# Shaping a minibinder to the strand face of a ubiquitin-like domain

A phenylalanine lies on a strand of the target, a bacterial ubiquitin-like domain-containing protein, amid small hydrophobic and acidic side chains. An 89-residue minibinder is modelled against this patch, mainly through its helices 4 and 5.

Target sequence: MENDNGKEKADKDDNKIELEFVTTGGDLTDTFPENQPLHALKRQVMQRLGLDPSQADQFTVLRDGVELDESKKLSELGLTAGTVLFIERREVVKV

Starting binder: SEELKKLLKMPKEKRRKFLEEKAKKGKISQEDANSLVSDFERAYQLILNAPSEKKKQANILLSFYLRGLIKKNYREKVMKVIERVVSGQ

The predicted pose of the binder on its target:
């Protein structure tokens, strides 16, 4: 059985968004597939910045001081190219 | 955060001393320490004058500033976001 959907890689390449992640341990700017759920991206970014991804549940992702729904794909979050996202410990965000 | 709440209840002069002590532990220059203290107070004034619907998220951002106080690049990025949020951009 052959899947003749030869466009799926080109569609994935066209569906990328540039984001900047900011943490106290460093920053990471790159393009990311829009079809990726934010919780998976959070772990990947944490690992790339030298943070322990097994601690990901202790961190949240924020846009402009507002927590994002990590179960959503990037395409579902209303982000624009160049959006700055913070990854911070949940205890810092609590009021 | 609890640290931010306690800090904001202090008289301004005590806040300055608290922030200067944290900066001293971070071994940053006196000039950098002075700028981070003045930037903190400026950010707080911006938040006090901000629309009420923006105050909660702006205070969360001010807590980020306090957490990354000795990291100049980090606190400068936090300041830019605070300014954007309170201005309605």
């Amino acid at each position: 059985m052959e899947n003749d959907n030869g466009k799926e890689k080109a569609d994935k390449d066209d569906n990328k968004i540039e984001l900047e992640f900011v943490t106290t341990g460093g920053d990471l700017t790159d393009t990311f597939p829009e079809n990726q759920p934010l919780h998976a991206l959070k772990r990947q970014v944490m690992q790339r910045l030298g943070l322990d991804p097994s601690q990901a549940d202790q961190f949240t992702v924020l846009r402009d001081g507002v927590e994002l729904d990590e179960s959503k794909k990037l395409s579902e979050l209303g982000l624009t190219a160049g959006t700055v996202l913070f990854i911070e410990r949940r205890e810092v965000v609590k009021v | 955060s609890e640290e931010l709440k306690k800090l904001l209840k202090m008289p301004k002069e005590k806040r300055r001393k608290f922030l200067e002590e944290k900066a001293k532990k971070g071994k940053i220059s006196q000039e950098d320490a002075n700028s981070l203290v003045s930037d903190f107070e400026r950010a707080y004034q911006l938040i006090l004058n901000a629309p009420s619907e923006k105050k909660k998220q702006a205070n969360i951002l001010l807590s980020f500033y306090l957490r990354g106080l000795i990291k100049k690049n980090y606190r400068e990025k936090v300041m830019k976001v605070i300014e954007r949020v309170v201005s309605g951009q």

All structures and binding effects here are computed, and none is measured. Each variant is built on the best design so far, called the template, and compared with it. Swaps always refer to binder residues.

## Helix 4 and the binder's periphery

The first swap is R67->K. The arginine forms a salt bridge with target E88 and rests on V92, but also sits near the target's positive R89. The swap yields a binder predicted to match the template. Lysine keeps only the V92 contact, so losing the salt bridge may be offset by less repulsion.

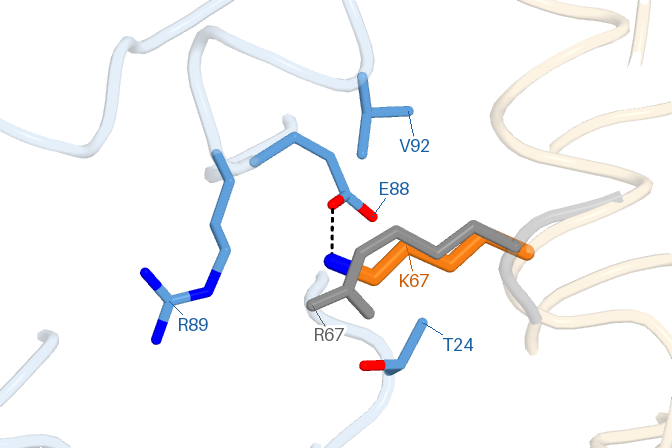
R67->K near target E88, R89 and V92, with the old side chain gray, the new one orange and target residues blue. Dashes in these pictures mark polar contacts in a single prediction; some don't hold up in repeat predictions, and the text doesn't count them.

S35->R alters a helix 3 serine with no lasting target contact. The expected effect is that binding gets neither stronger nor weaker. The arginine finds no partner either.

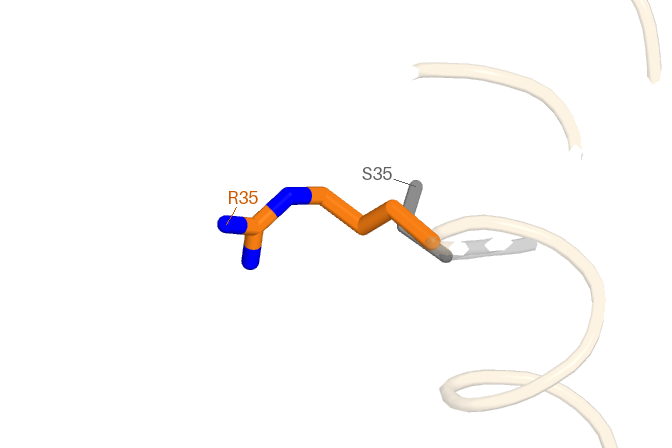
S35->R, with no target residue near enough to draw.

S1->R replaces the terminal serine, whose backbone hydrogen-bonds to that of target K94. Against the template, it likely loses on binding by a wide margin. Arginine only grazes K94, and the hydrogen bond is gone. A long cation may be poorly suited to lying beside that lysine.

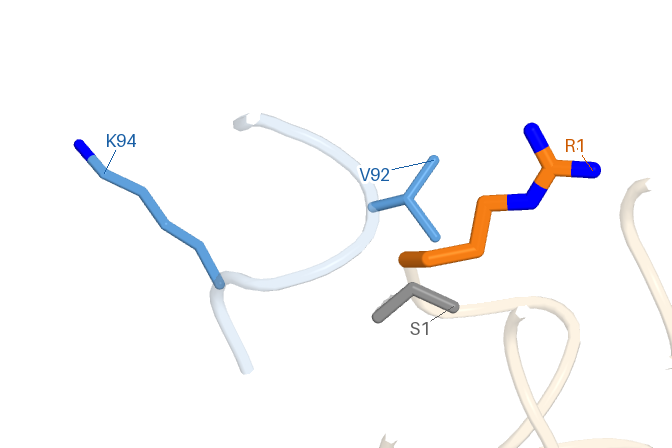
S1->R beside target V92 and K94.

The next variant combines S63->L, R67->S, K77->F and V81->K. On the target, S63 brushes V92, R67 pairs with E88, K77 bridges E20 and D27, and V81 lies against D64 and F86. The predicted affinity trails the template's badly, and no reliable pose emerges. Lost salt bridges could contribute, but no single swap can be blamed.

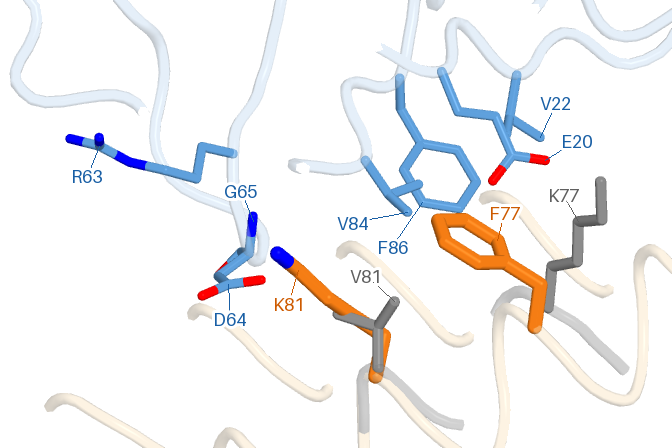
K77->F and V81->K laid onto the template's pose, near target E20, V22, D64 and F86.

R67->N again replaces the arginine next to target E88, R89 and V92. It yields a predicted tighter binder and becomes the template. Asparagine hydrogen-bonds to E88 and still meets V92. It plausibly succeeds where lysine only ties because it holds the acid without bringing positive charge toward R89.

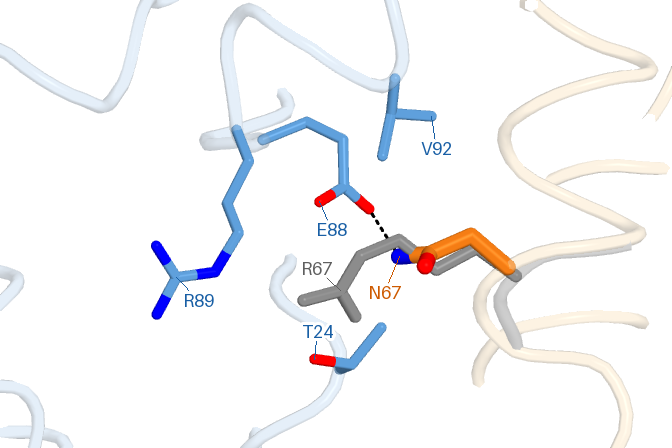
R67->N among target T24, E88, R89 and V92.

## The hydrophobic center and its borders

Q57->L, F64->N, N67->W and Y74->Q come together. Q57 hydrogen-bonds to the backbone of target D64, and F64 covers target L62, F86, E88, V92 and V93. N67 and Y74 both bond to target E88, with Y74 also spanning V22 to T24 and F86. Binding is predicted to get much weaker, with no dependable pose. Trading both aromatic rings for amides may strip the hydrophobic center, though the swaps cannot be separated.

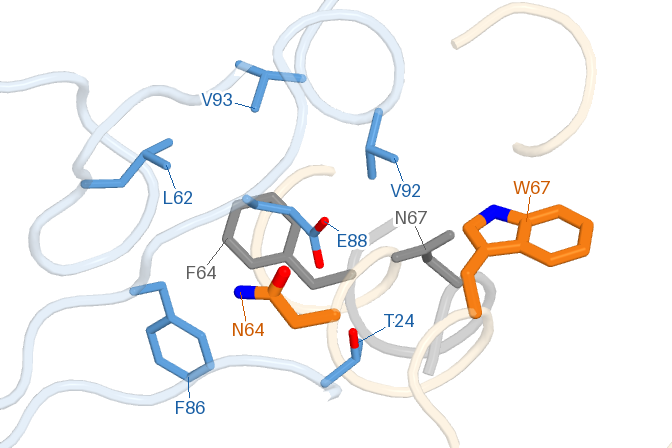
F64->N and N67->W laid onto the template's pose, near target L62, F86, E88 and V92.

K56->R changes a lysine that skims target V95. Against the template, it likely ties. Arginine skims V95 too, and an added contact from binder K5 to that valine brings no evident benefit.

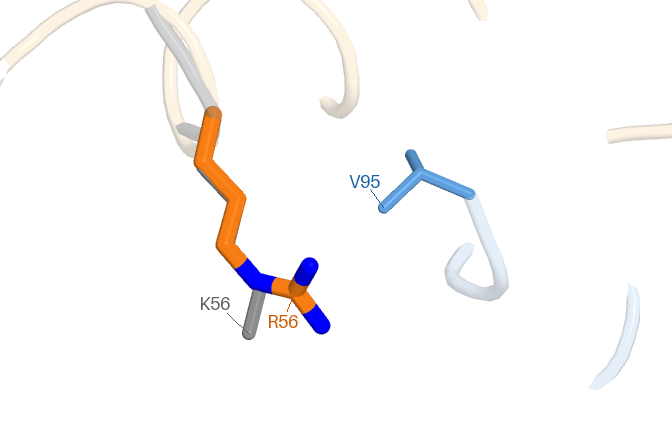
K56->R beside target V95.

K56->R returns with Q57->R, I60->L and R84->Q. Here K56 is near target V95, Q57 bonds to the target D64 backbone, I60 touches target V93 and V95, and R84 forms a salt bridge with D64. The expected affinity falls below the template's. Both polar links to D64 vanish, L60 shifts from V95 toward G65, and binder S1 loses its backbone bond. Since K56->R is neutral alone, the cost probably involves the other swaps.

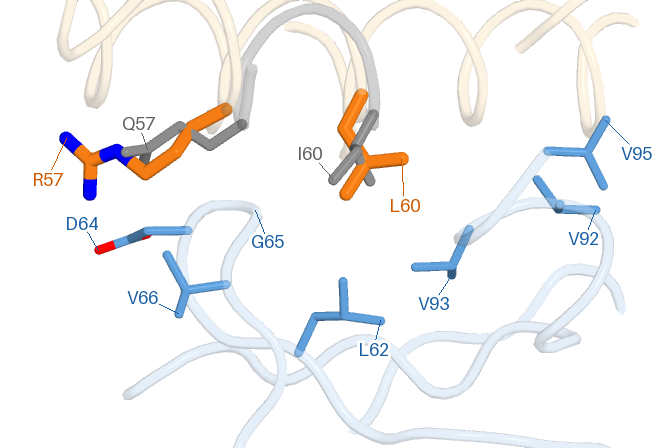
I60->L and Q57->R near target D64, G65, V66, V93 and V95.

## Helix 5 and the acidic rims

K77->D replaces the lysine that bridges target E20 and D27 and leans on V22. It yields a far looser binder in the prediction, with no settled pose. A carboxylate placed between two acids probably turns attraction into repulsion.

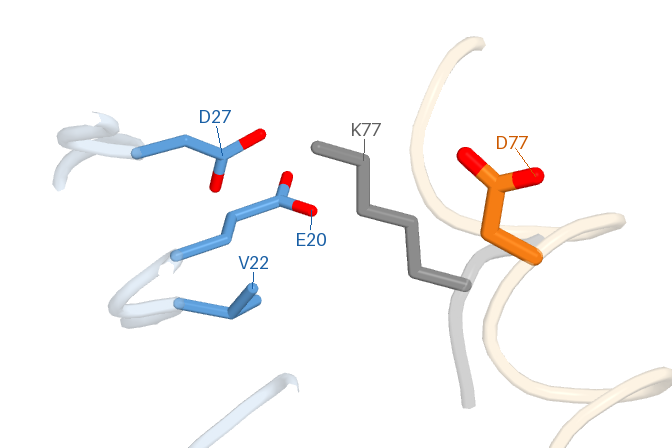
K77->D laid onto the template's pose, facing target E20, V22 and D27.

K71->N alters a loop lysine in glancing contact with target T24. Binding is expected to stay as it is. Asparagine gains a hydrogen bond to the T24 backbone, but a bond at the edge may be worth little more than the water it displaces.

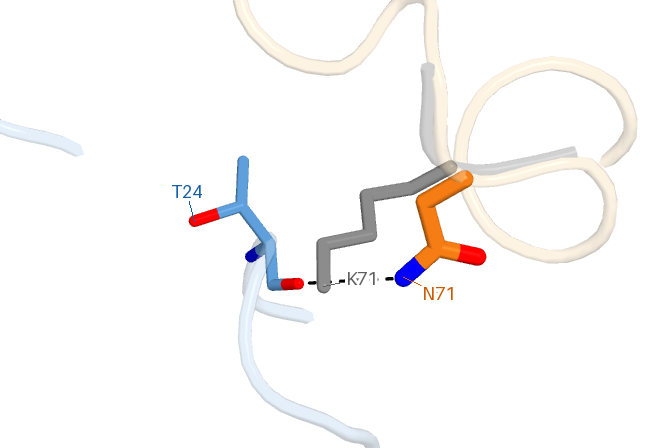
K71->N beside target T24.

L61->I changes the leucine lying on target D64 and G65. Against the template, it likely loses on binding. Isoleucine touches the same residues, while binder Q57 slips off G65 toward D64. Branching closer to the backbone may disturb the fit against this loop.

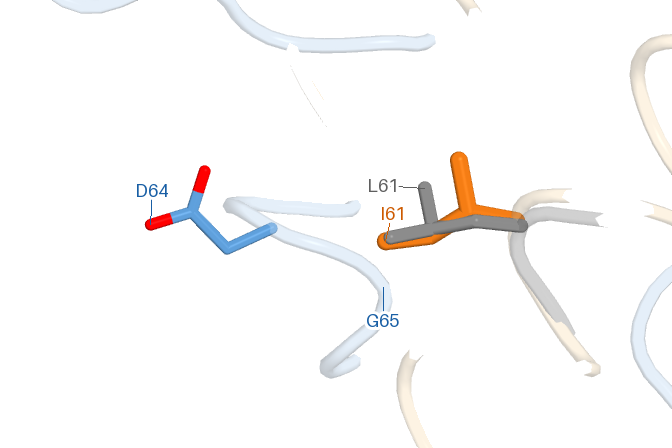
L61->I against target D64 and G65.

Another variant joins Q57->M, L61->H, K77->N and V85->I. Q57, L61 and V85 all meet the target's D64 loop, while K77 pairs with target E20 and D27. The computed affinity trails the template's by far. M57, H61 and I85 still reach D64, but the backbone hydrogen bond is lost, and N77 has a hydrogen bond to D27 in place of the salt bridges. Weaker polar anchoring is a plausible shared cause.

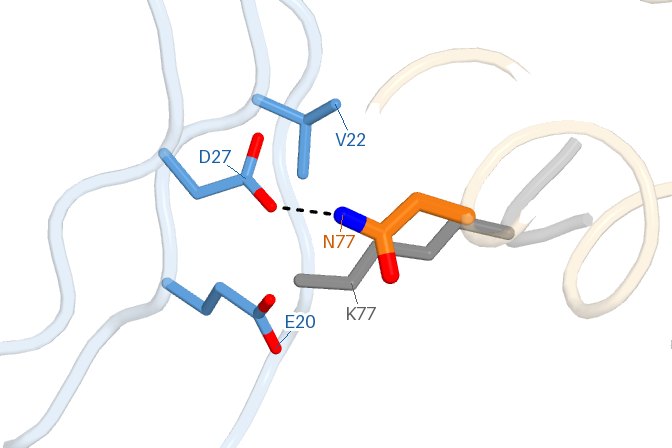
K77->N near target E20, V22 and D27.

Y74->W enlarges the ring that lies across target V22, T23, T24 and F86 and hydrogen-bonds to E88. The result is predicted to bind much more loosely. Tryptophan keeps V22 to T24 but loses F86 and E88, and the backbone bond at binder S1 also goes. Extra ring area apparently cannot replace tyrosine's shape and hydroxyl.

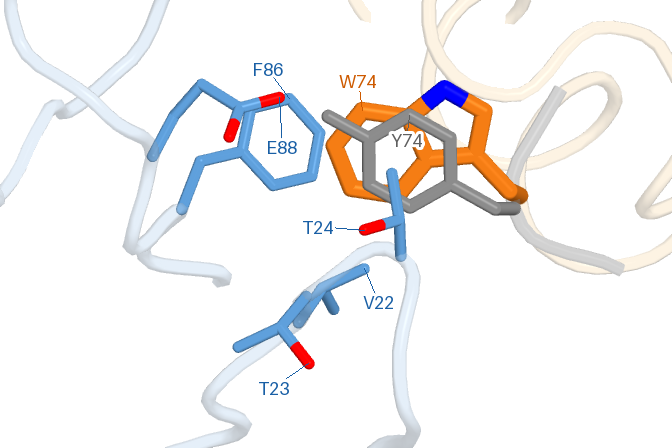
Y74->W over target V22, T23, T24, F86 and E88.

K56->Y, Q57->M, Y74->F and K77->I are made together, at positions that respectively graze target V95, bond to its D64 backbone, bond to its E88 and bridge its E20 and D27. Modelled binding gets far weaker, and no convincing pose is found. The last three swaps each remove a polar group that serves the interface, which may explain the loss.

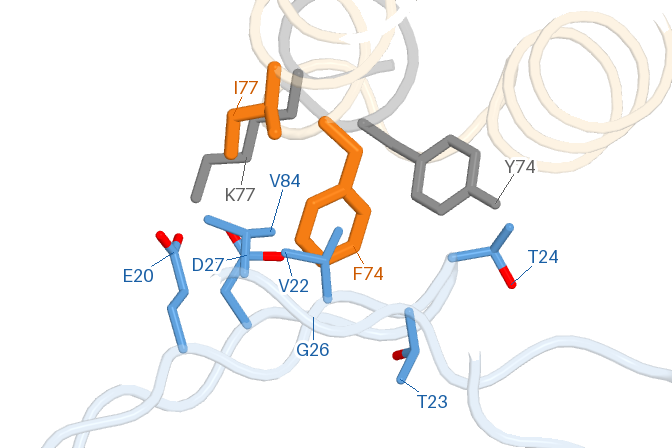
Y74->F and K77->I laid onto the template's pose, near target E20, V22, T24 and D27.

The next set is K56->I, L61->N, Y74->K and R84->H. K56 borders target V95, L61 and R84 engage target D64, and Y74 reaches target F86 and E88. Against the template, it likely loses heavily. With no trustworthy pose, the contacts cannot show which swap matters.

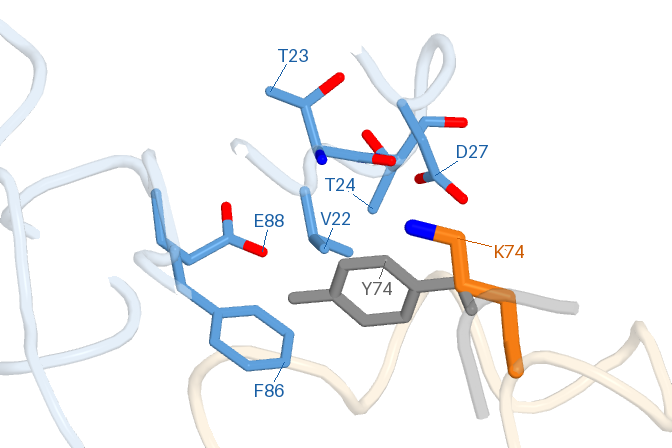
Y74->K laid onto the template's pose, near target V22, T24, F86 and E88.

## Around target F86 and the chain ends

F18->Y, S63->A, F64->M and V81->H form one variant. F18 has no steady partner, S63 brushes target V92, F64 covers the target's L62, F86 and V93 patch, and V81 meets target D64 and F86. The predicted affinity exceeds the template's, so all four swaps carry forward. H81 hydrogen-bonds to D64 and lies on target V84 and F86. M64 keeps the old ring's contacts except V92, and binder I60 gains target G65. Y18 and A63 add no contacts. Histidine's mix of ring and polar nitrogen may suit this border, but no swap is isolated.

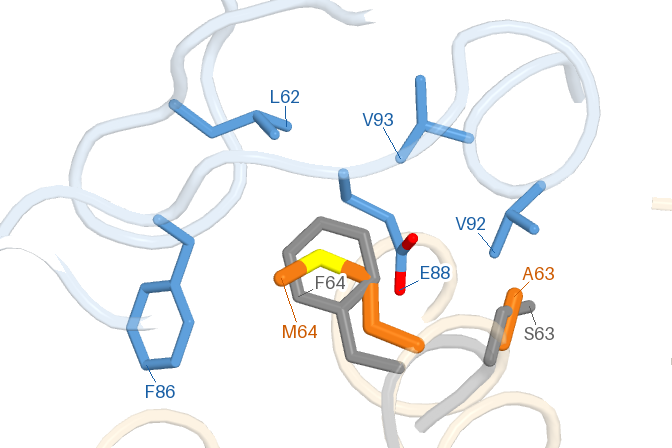
F64->M and S63->A near target L62, F86, E88, V92 and V93.

R84->F replaces the arginine paired with target D64. It yields a binder predicted to equal the template, so arginine stays. Phenylalanine rests against D64, and the salt bridge may be dispensable with binder H81 available to bond that acid.

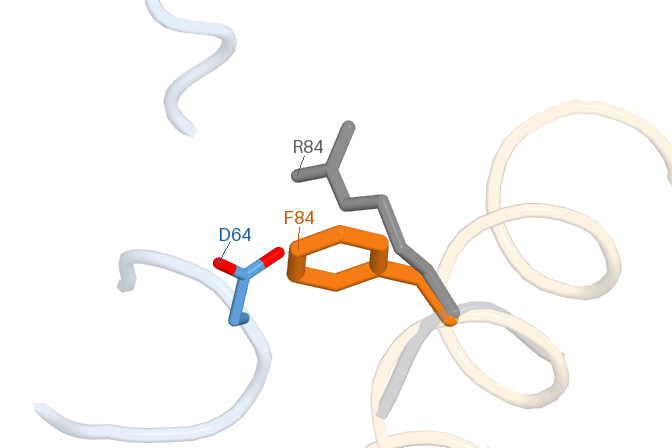
R84->F beside target D64.

S1->Y, I60->L, K71->R and N73->Y are combined. On the target, S1 holds V92 and the K94 backbone, I60 touches G65, V93 and V95, K71 grazes T24, and N73 hydrogen-bonds to D27. The predicted effect is much weaker binding, without a credible pose. Bulk at position 1 would echo the arginine result, though the other swaps may contribute.

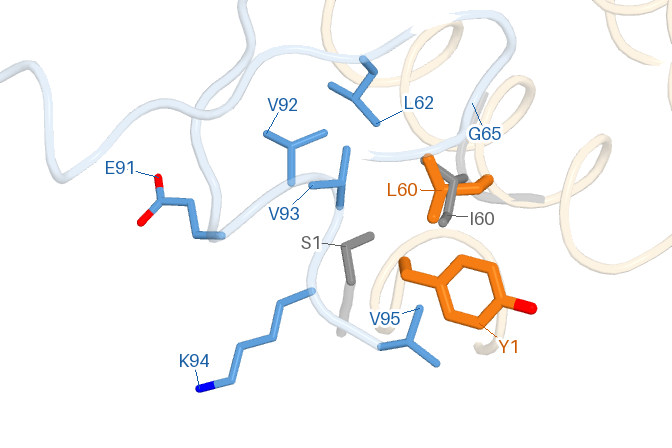
I60->L and S1->Y laid onto the template's pose, near target G65 and V92 to V95.

Y74->K, now alone, replaces the tyrosine spanning target V22 to T24, F86 and E88. It likely loses by a wide margin. Lysine retains only V22, suggesting that a flexible cation cannot stand in for the ring even with acids nearby.

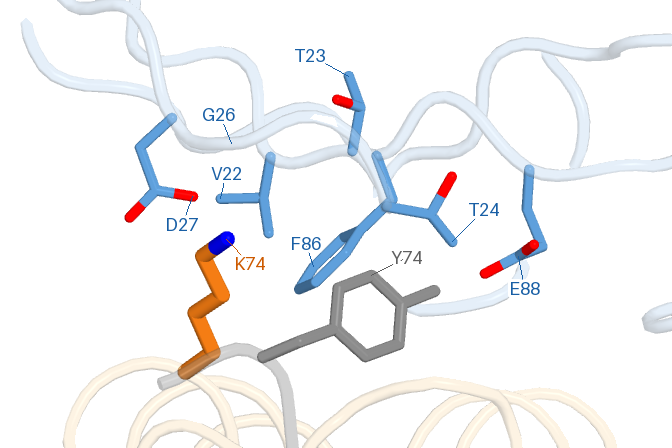
Y74->K near target V22, T24, D27, F86 and E88.

## What the target wants

The best design carries F18->Y, S63->A, F64->M, R67->N and V81->H. It has a confidently modelled interface and is predicted to bind far better than the start.

Final binder: SEELKKLLKMPKEKRRKYLEEKAKKGKISQEDANSLVSDFERAYQLILNAPSEKKKQANILLAMYLNGLIKKNYREKVMKHIERVVSGQ

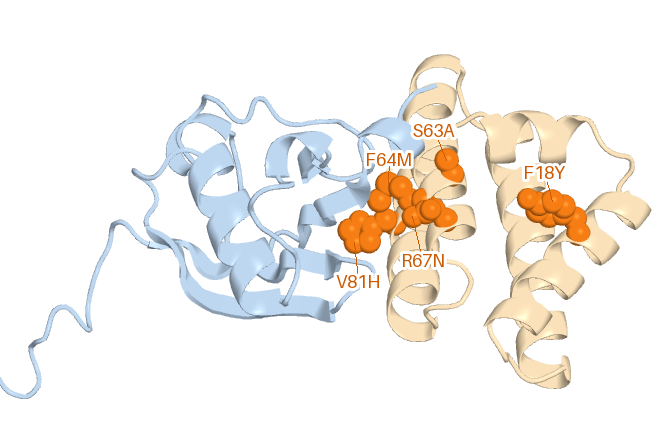
The final complex, with the target pale blue, the binder pale orange and side chains that differ from the start as orange spheres.

The predictions favor covering target F86 with binder Y74, V78, H81 and a hydrophobic residue at 64, here methionine. They favor polar partners for the surrounding target acids: lysine at 77 for E20 and D27, and the Y74 hydroxyl and a neutral asparagine at 67 for E88. Leucine at 61 suits the target's D64 loop, which binder Q57 and H81 also hydrogen-bond, and serine at 1 preserves the backbone link to target K94.

Binder positions 35, 56, 71 and 84 tolerate the single swaps tried. The predictions argue against an acid at 77, tryptophan or lysine at 74, isoleucine at 61, arginine at 1, and removing several polar anchors at once.